# Designing a nanobody against a Flavobacterium methyltransferase

The target is a class I SAM-dependent methyltransferase from Flavobacterium sp.

Target sequence: MKNTIRWIKKKFSWNLKYFQGKWKFMETENIRYESIYKLINVKDTKYAILDLGCGYGTLLKYFKKEDYSNYLGVDLSNYVISKAKKRNYLKSDFLSYNIQKFTPQTKFDVIIFNEVIYYLDNPLKELVRYSNYLNEGGFIIISIFGVREDLIEQFKEKLNLESHVTIKKDDRLIWGLSKFTKKI

Starting nanobody, numbered sequentially along the chain: QVQLQESGGGLVQAGGSLRLSCAASGNVSSIATYGWYRQAPGKERELVASITSSGITNYADSVKGRFTISRDNAKNTVYLQMNSLKPEDTAVYYCAANGYTIETIGPLLDVNYDYWGQGTQVTVSS

The two are predicted to dock like this:
Amino acid sequence: MKNTIRWIKKKFSWNLKYFQGKWKFMETENIRYESIYKLINVKDTKYAILDLGCGYGTLLKYFKKEDYSNYLGVDLSNYVISKAKKRNYLKSDFLSYNIQKFTPQTKFDVIIFNEVIYYLDNPLKELVRYSNYLNEGGFIIISIFGVREDLIEQFKEKLNLESHVTIKKDDRLIWGLSKFTKKI
Amino acid sequence: QVQLQESGGGLVQAGGSLRLSCAASGNVSSIATYGWYRQAPGKERELVASITSSGITNYADSVKGRFTISRDNAKNTVYLQMNSLKPEDTAVYYCAANGYTIETIGPLLDVNYDYWGQGTQVTVSS
């Protein structure tokens, strides 16, 4: 009961923010999305991609169609998901769903926590859970507004940090981007 | 808006040197990072060197030890000193600038820049 009420409030809050256009500024943040694309470092392999907190599917604007085999975007906002579907990206699917309750039906080469992990009830638990849906050689990208070194240090205890990128404007920290792989 | 103007390109014999300059004008206080890129015929554009407002420099492996990026904040100018030039260095060289500082632990990240100059030709003859 309590977790259901919290989820409903979170879903309403996210829908309201998208309706008010507050999250549109994130779609104009070209440098963040370009950095995520570069961290993925697409080679000859077509990646299966899970984008948690996908918004309008803006990440796909930075991909060539040959870069990925399939893309699944998940976001809490029905409004945003309906708009993402209308963009008709090739080899893409979109779901309006709570990522804390979502169980992937397949494994992925890349799983992205796209400005969502700091909203979760237990970020470390969810990170570890989603890591079990990685294909061999797969990795997780985490994008966090304001970096959150406290969270990154917790994540390093369970996963290997391969890369960390900080993006600043006018000496203010804007985003922290991290690439994690499973420990062997 | 920021405008960037390159100069100093030209023809040089292998083993020679050139110094490229890039003068920035307009809203120059918004610039955090300068980069020098090059594009040879039929090749993709590549980052050659970058310098942040704090003075952190990065170089492509192909130019390390031969090229030096520097900036003169009083003149709003960035330089690329190119020594020990090789025919493979023949390209159009572009000055680029970005309003973001990007710091990486791990592999270098080559992201596109917001502002670009028109380019200056460097030709290295054998």

All structures and outcomes here are computed by comparing predicted complexes, and none is measured.

## CDR3 and a position in CDR2

Do the swaps Y100W and N112Y make the starting nanobody stick better to the target? No, predicted binding stays roughly where it was. In the binder's CDR3, W100 gives up tyrosine's hydrogen bond to target E29 but reaches more surface, including target T28, I174 and W175. Y112 likewise trades a hydrogen bond to target E34 for packing against target I31 and E34. The gains and losses may cancel. The starting design remains the template, the best design so far, on which the next candidate is built.

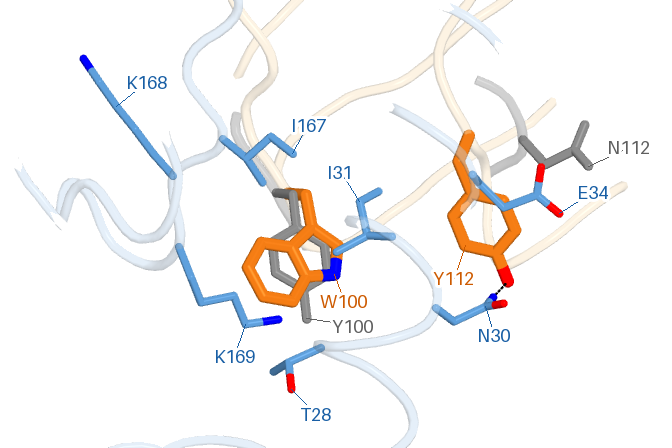
Y100W and N112Y near target I31, E34 and I167, with old side chains gray, new ones orange and target residues blue. Only one of the repeated predictions is pictured each time, with dashes for its possible hydrogen bonds; the text counts only contacts that most of the models share.

Which way does binding move with S54R and T101S? Upward: it is predicted to improve, and this candidate becomes the template. Binder S101 keeps the backbone-to-backbone hydrogen bond with target K168 and now also rests against that lysine, while binder Y100 gains a hydrogen bond to the backbone of target T28. In CDR2, S54 had no lasting contact, and R54 brings a positive charge near the positive K168. That makes S101 the more plausible contributor, though neither swap is tested alone.

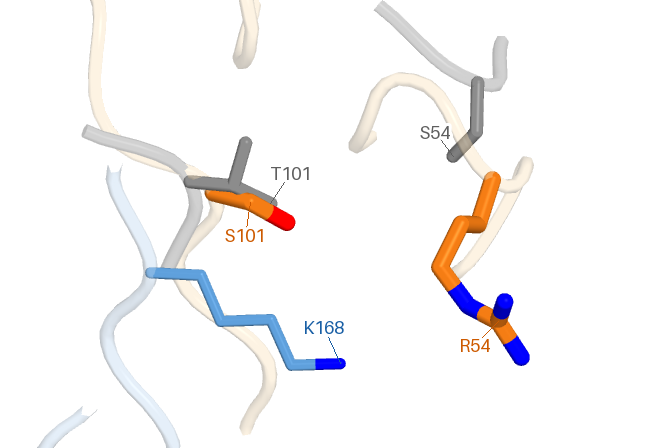
T101S and S54R beside target K168.

Should we expect G99S, E103W and N112T to boost binding? Yes, a boost is predicted, and all three swaps enter the template. Where glycine only grazed the target, S99 hydrogen bonds to target K169. W103 retains the backbone bond with target T166 and lays its broad ring against that residue. T112 preserves the hydrogen bonds to target E34. Binder I102 also gains contact with target V165, while Y100 loses target I167. This comparison cannot divide the credit.

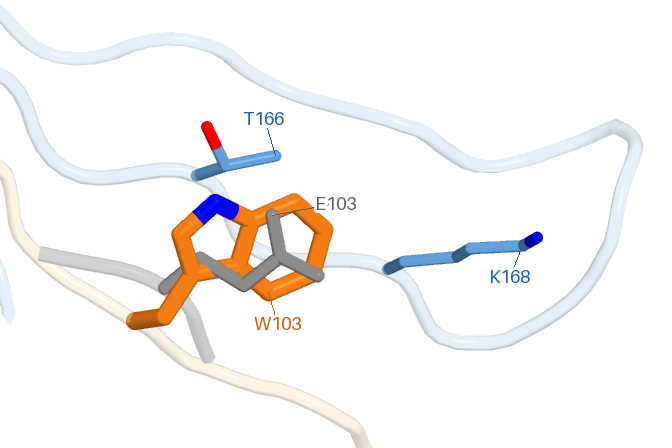
E103W with target T166 and K168.

## The helix face and the base of CDR3

Does V111Y give a tighter hold on the target? No, predicted binding gets worse, so valine stays. V111 sits against S35 and K38 in a target helix. Tyrosine contacts target I31, E34 and S35 and hydrogen bonds to S35, but binder L109 loses target S35 and K38, and binder I102 shifts from target V165 to I31. The larger ring appears to make its contacts at its neighbors' expense.

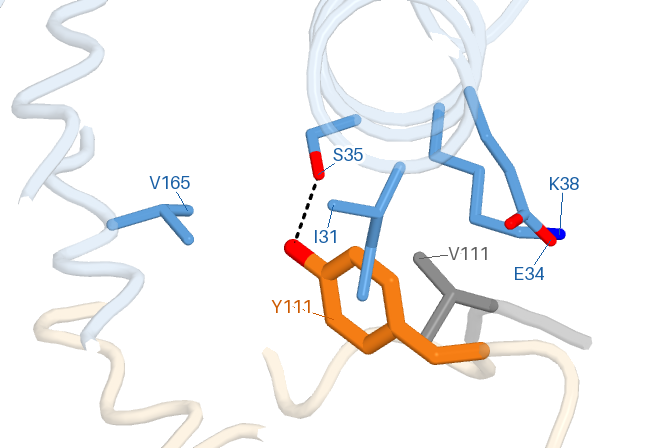
V111Y among target I31, E34, S35, K38 and V165.

In which direction does N98L take binding? Sharply upward in the prediction, and L98 joins the template. Neither side chain has a persistent contact with the target, and the only gain is renewed packing of binder S101 on target K168. The contacts do not explain so large an effect. Leucine near the base of CDR3 may help support the loop's shape.

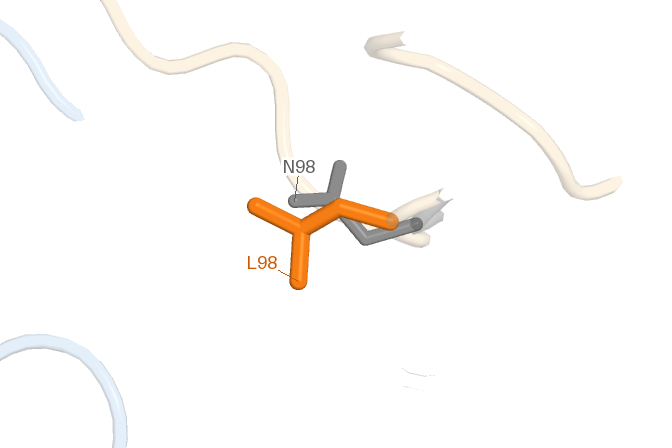
N98L, with no target residue close enough to be drawn.

## CDR3 along the target's strand

Is a boost likely from S99A, Y100D and W103R? No, expect a steep decline: the model cannot place this candidate reliably, and the template stands. Binder S99 only brushed target K169, but Y100 bonded to target E29 and lay against I31, I167 and K169, while W103 covered target T166. Replacing both rings with charged groups plausibly removes important packing, though the swaps cannot be separated here.

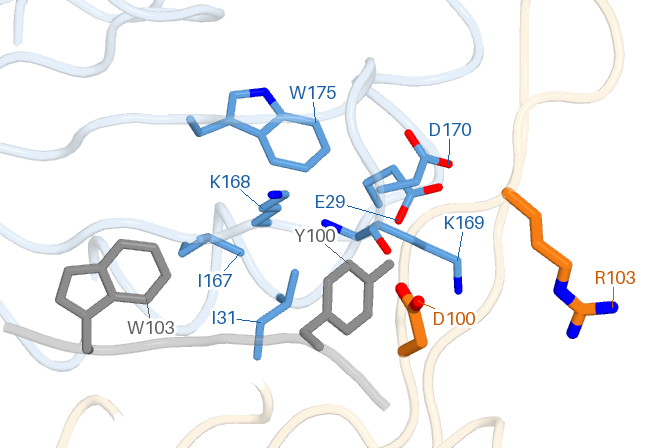
Y100D and W103R laid onto the earlier design's pose, near target E29, I31, I167, K168 and K169.

Do Y34M and S101T help the nanobody stick? No, predicted binding is far worse, with no dependable binding arrangement, and both are dropped. Binder Y34, in CDR1, had no regular target contact, so any role it has is probably within the nanobody. S101T restores the starting threonine where serine packed against target K168. Either swap could be responsible.

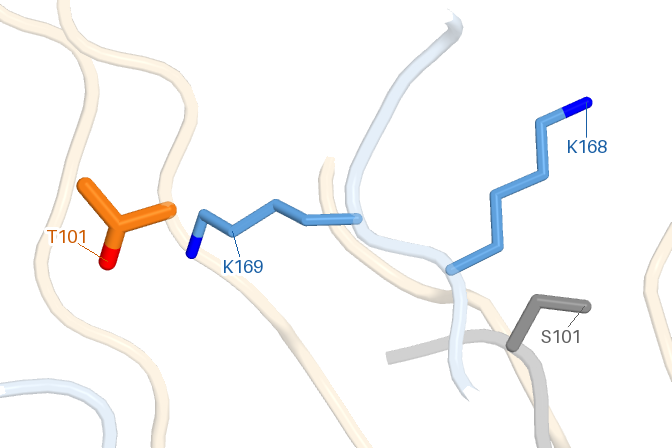
S101T laid onto the earlier design's pose, beside target K168 and K169.

What is the direction of change for W103N? Downward: predicted binding deteriorates greatly, and tryptophan stays. Asparagine keeps the backbone bond with target T166 but no longer packs against it, and binder I102 loses target V165 and I167. This lone swap shows that the side chain matters even when the backbone bond survives. The large ring may also steady its neighbor.

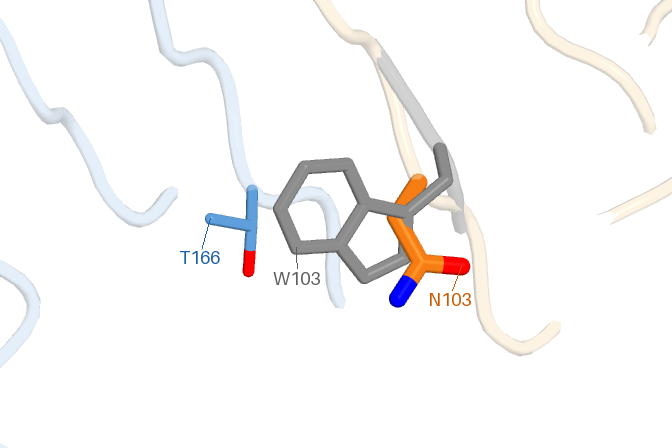
W103N beside target T166.

Should we expect more from I102Y and P107L? No, a large decline is predicted, with no trustworthy placement, and the template is unchanged. Binder I102 lay against the nonpolar target V165 and I167, where tyrosine may be too bulky. P107 hardly reached target S163, but its rigid ring may shape the loop. Their separate effects are unknown.

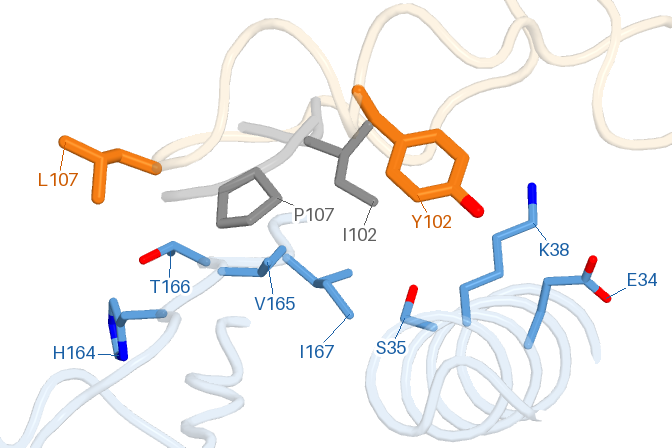
I102Y and P107L, with target S35, K38 and H164 through I167.

## Where the helix meets the strand

Do S101T and L109F make the binder hold on better? No, predicted binding is much worse, and neither is kept. F109 touches the same target residues as leucine: S35, K38, L39 and V165. T101 keeps its backbone bond with target K168 but loses the packing there, and binder I102 loses target V165. These modest changes do not fully explain the drop or show which swap causes it.

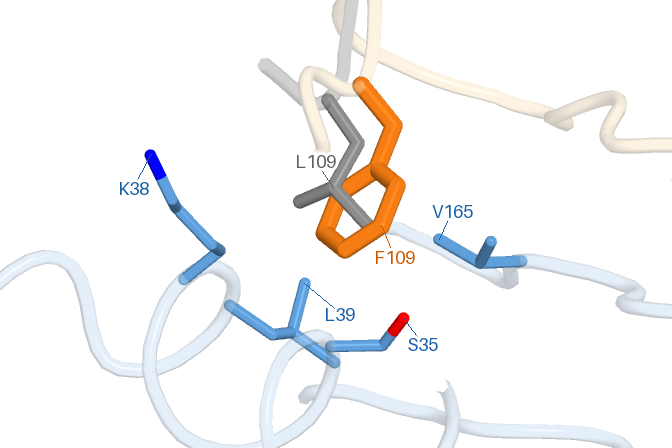
L109F among target S35, K38, L39 and V165.

Which way does L109Q move binding? Far downward in the prediction, which gives no reliable complex, so leucine stays. Binder L109 bridges the target's helix, at S35, K38 and L39, and its strand, at V165. Glutamine is similar in size but polar, which suggests that this spot needs a hydrophobic side chain.

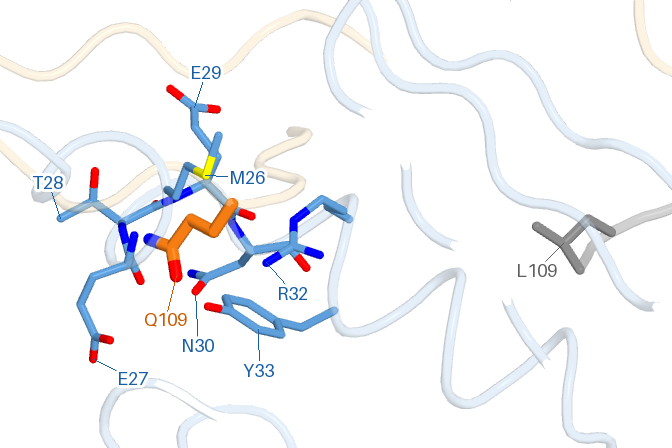
L109Q laid onto the earlier design's pose, with target M26 through N30, R32 and Y33.

Should I105V, G106A and L109F boost binding? No, expect a severe decline: the model finds no convincing fit, and the template stands. Binder I105 made a backbone bond with target H164, and G106 skimmed target E162 and S163. Alanine may restrict a turn that glycine allows, and F109 may crowd the helix face, but no swap is isolated.

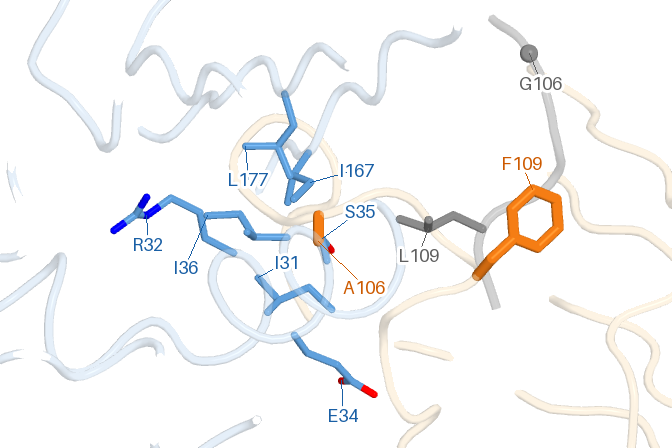
L109F and G106A laid onto the earlier design's pose, with target I31, E34, S35 and I167.

## The CDR3 loop on both sides of its tip

Do S101Q and L108P make the nanobody stick better? Yes, predicted binding improves, and this candidate becomes the template. Q101 keeps the backbone bond with target K168 without serine's packing, so that packing is evidently dispensable. Binder position 108 has no sustained target contact before or after. Binder I105 gains packing on target H164, while L109 loses target L39. Proline may stiffen the loop helpfully, but the credit cannot be assigned.

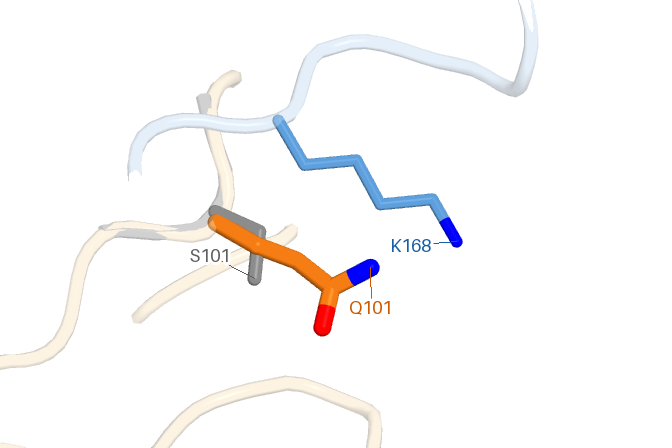
S101Q beside target K168.

Where does binding go with Y100S and L109G? Steeply downward: no credible complex is predicted, and both swaps are discarded. Serine cannot span the target I31, I167 and K169 surface that tyrosine covered, and glycine has no side chain to set against target S35, K38 and V165. Either loss could account for the result.

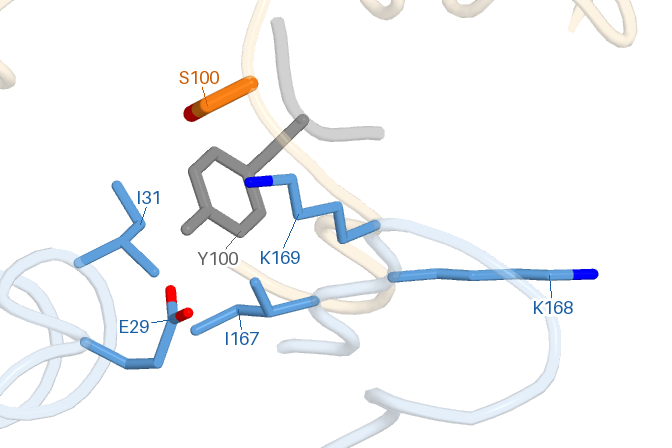
Y100S laid onto the earlier design's pose, near target E29, I31, I167, K168 and K169.

Should we expect a boost from Y100D alone? No, the predicted decline is large, the binder's position becomes uncertain, and tyrosine stays. Aspartate lacks the ring that lay against target I31, I167 and K169. It would also put a negative charge near target E29, tyrosine's hydrogen bond partner. The nearby target lysines apparently do not compensate.

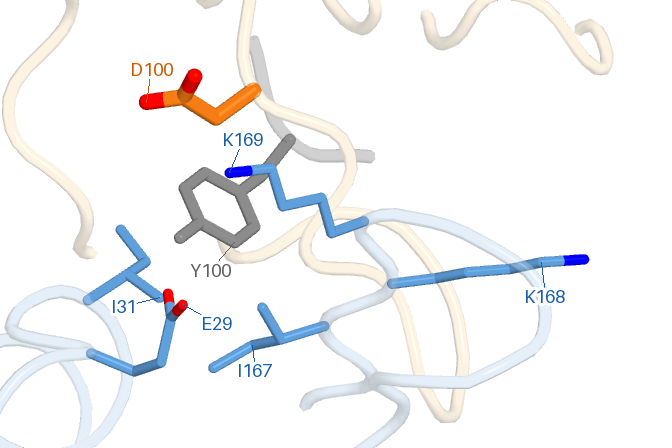
Y100D laid onto the earlier design's pose, near target E29, I31, I167, K168 and K169.

## The interface as a whole

The best design is the template made with S101Q and L108P. Relative to the start, it carries S54R, N98L, G99S, T101Q, E103W, L108P and N112T. It is predicted to bind far better, with a confidently modelled interface.

Final sequence: QVQLQESGGGLVQAGGSLRLSCAASGNVSSIATYGWYRQAPGKERELVASITSRGITNYADSVKGRFTISRDNAKNTVYLQMNSLKPEDTAVYYCAALSYQIWTIGPPLDVTYDYWGQGTQVTVSS

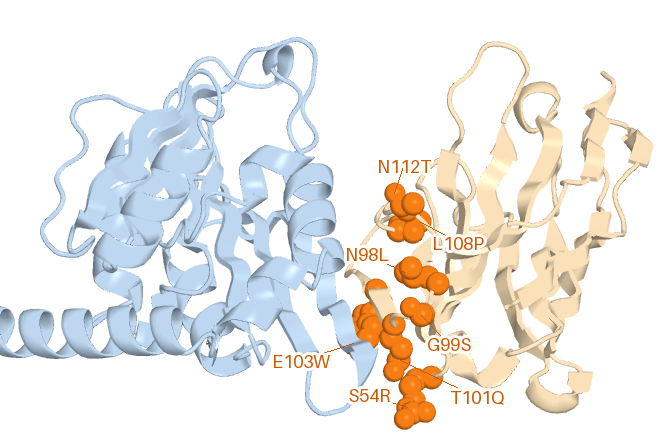
The final complex, with the target pale blue, the binder pale orange and side chains that differ from the start as orange spheres.

The predictions favor a CDR3 that runs along the target's strand, with backbone hydrogen bonds from binder 101, 103 and 105 to target K168, T166 and H164. They favor an aromatic ring at binder 100 against target I31 and I167, isoleucine at 102 against V165 and I167, and tryptophan at 103 over T166. On the target's helix, they favor leucine at binder 109, compact valine at 111 and a small polar residue at 112 that bonds to E34. Leucine at binder 98 is strongly favored despite making no steady contact.

They disfavor aspartate at binder 100, asparagine at 103, glutamine at 109 and tyrosine at 111. Bulkier rings at 102 or 109 and a return to threonine at 101 also call for caution, though these appear only alongside other swaps.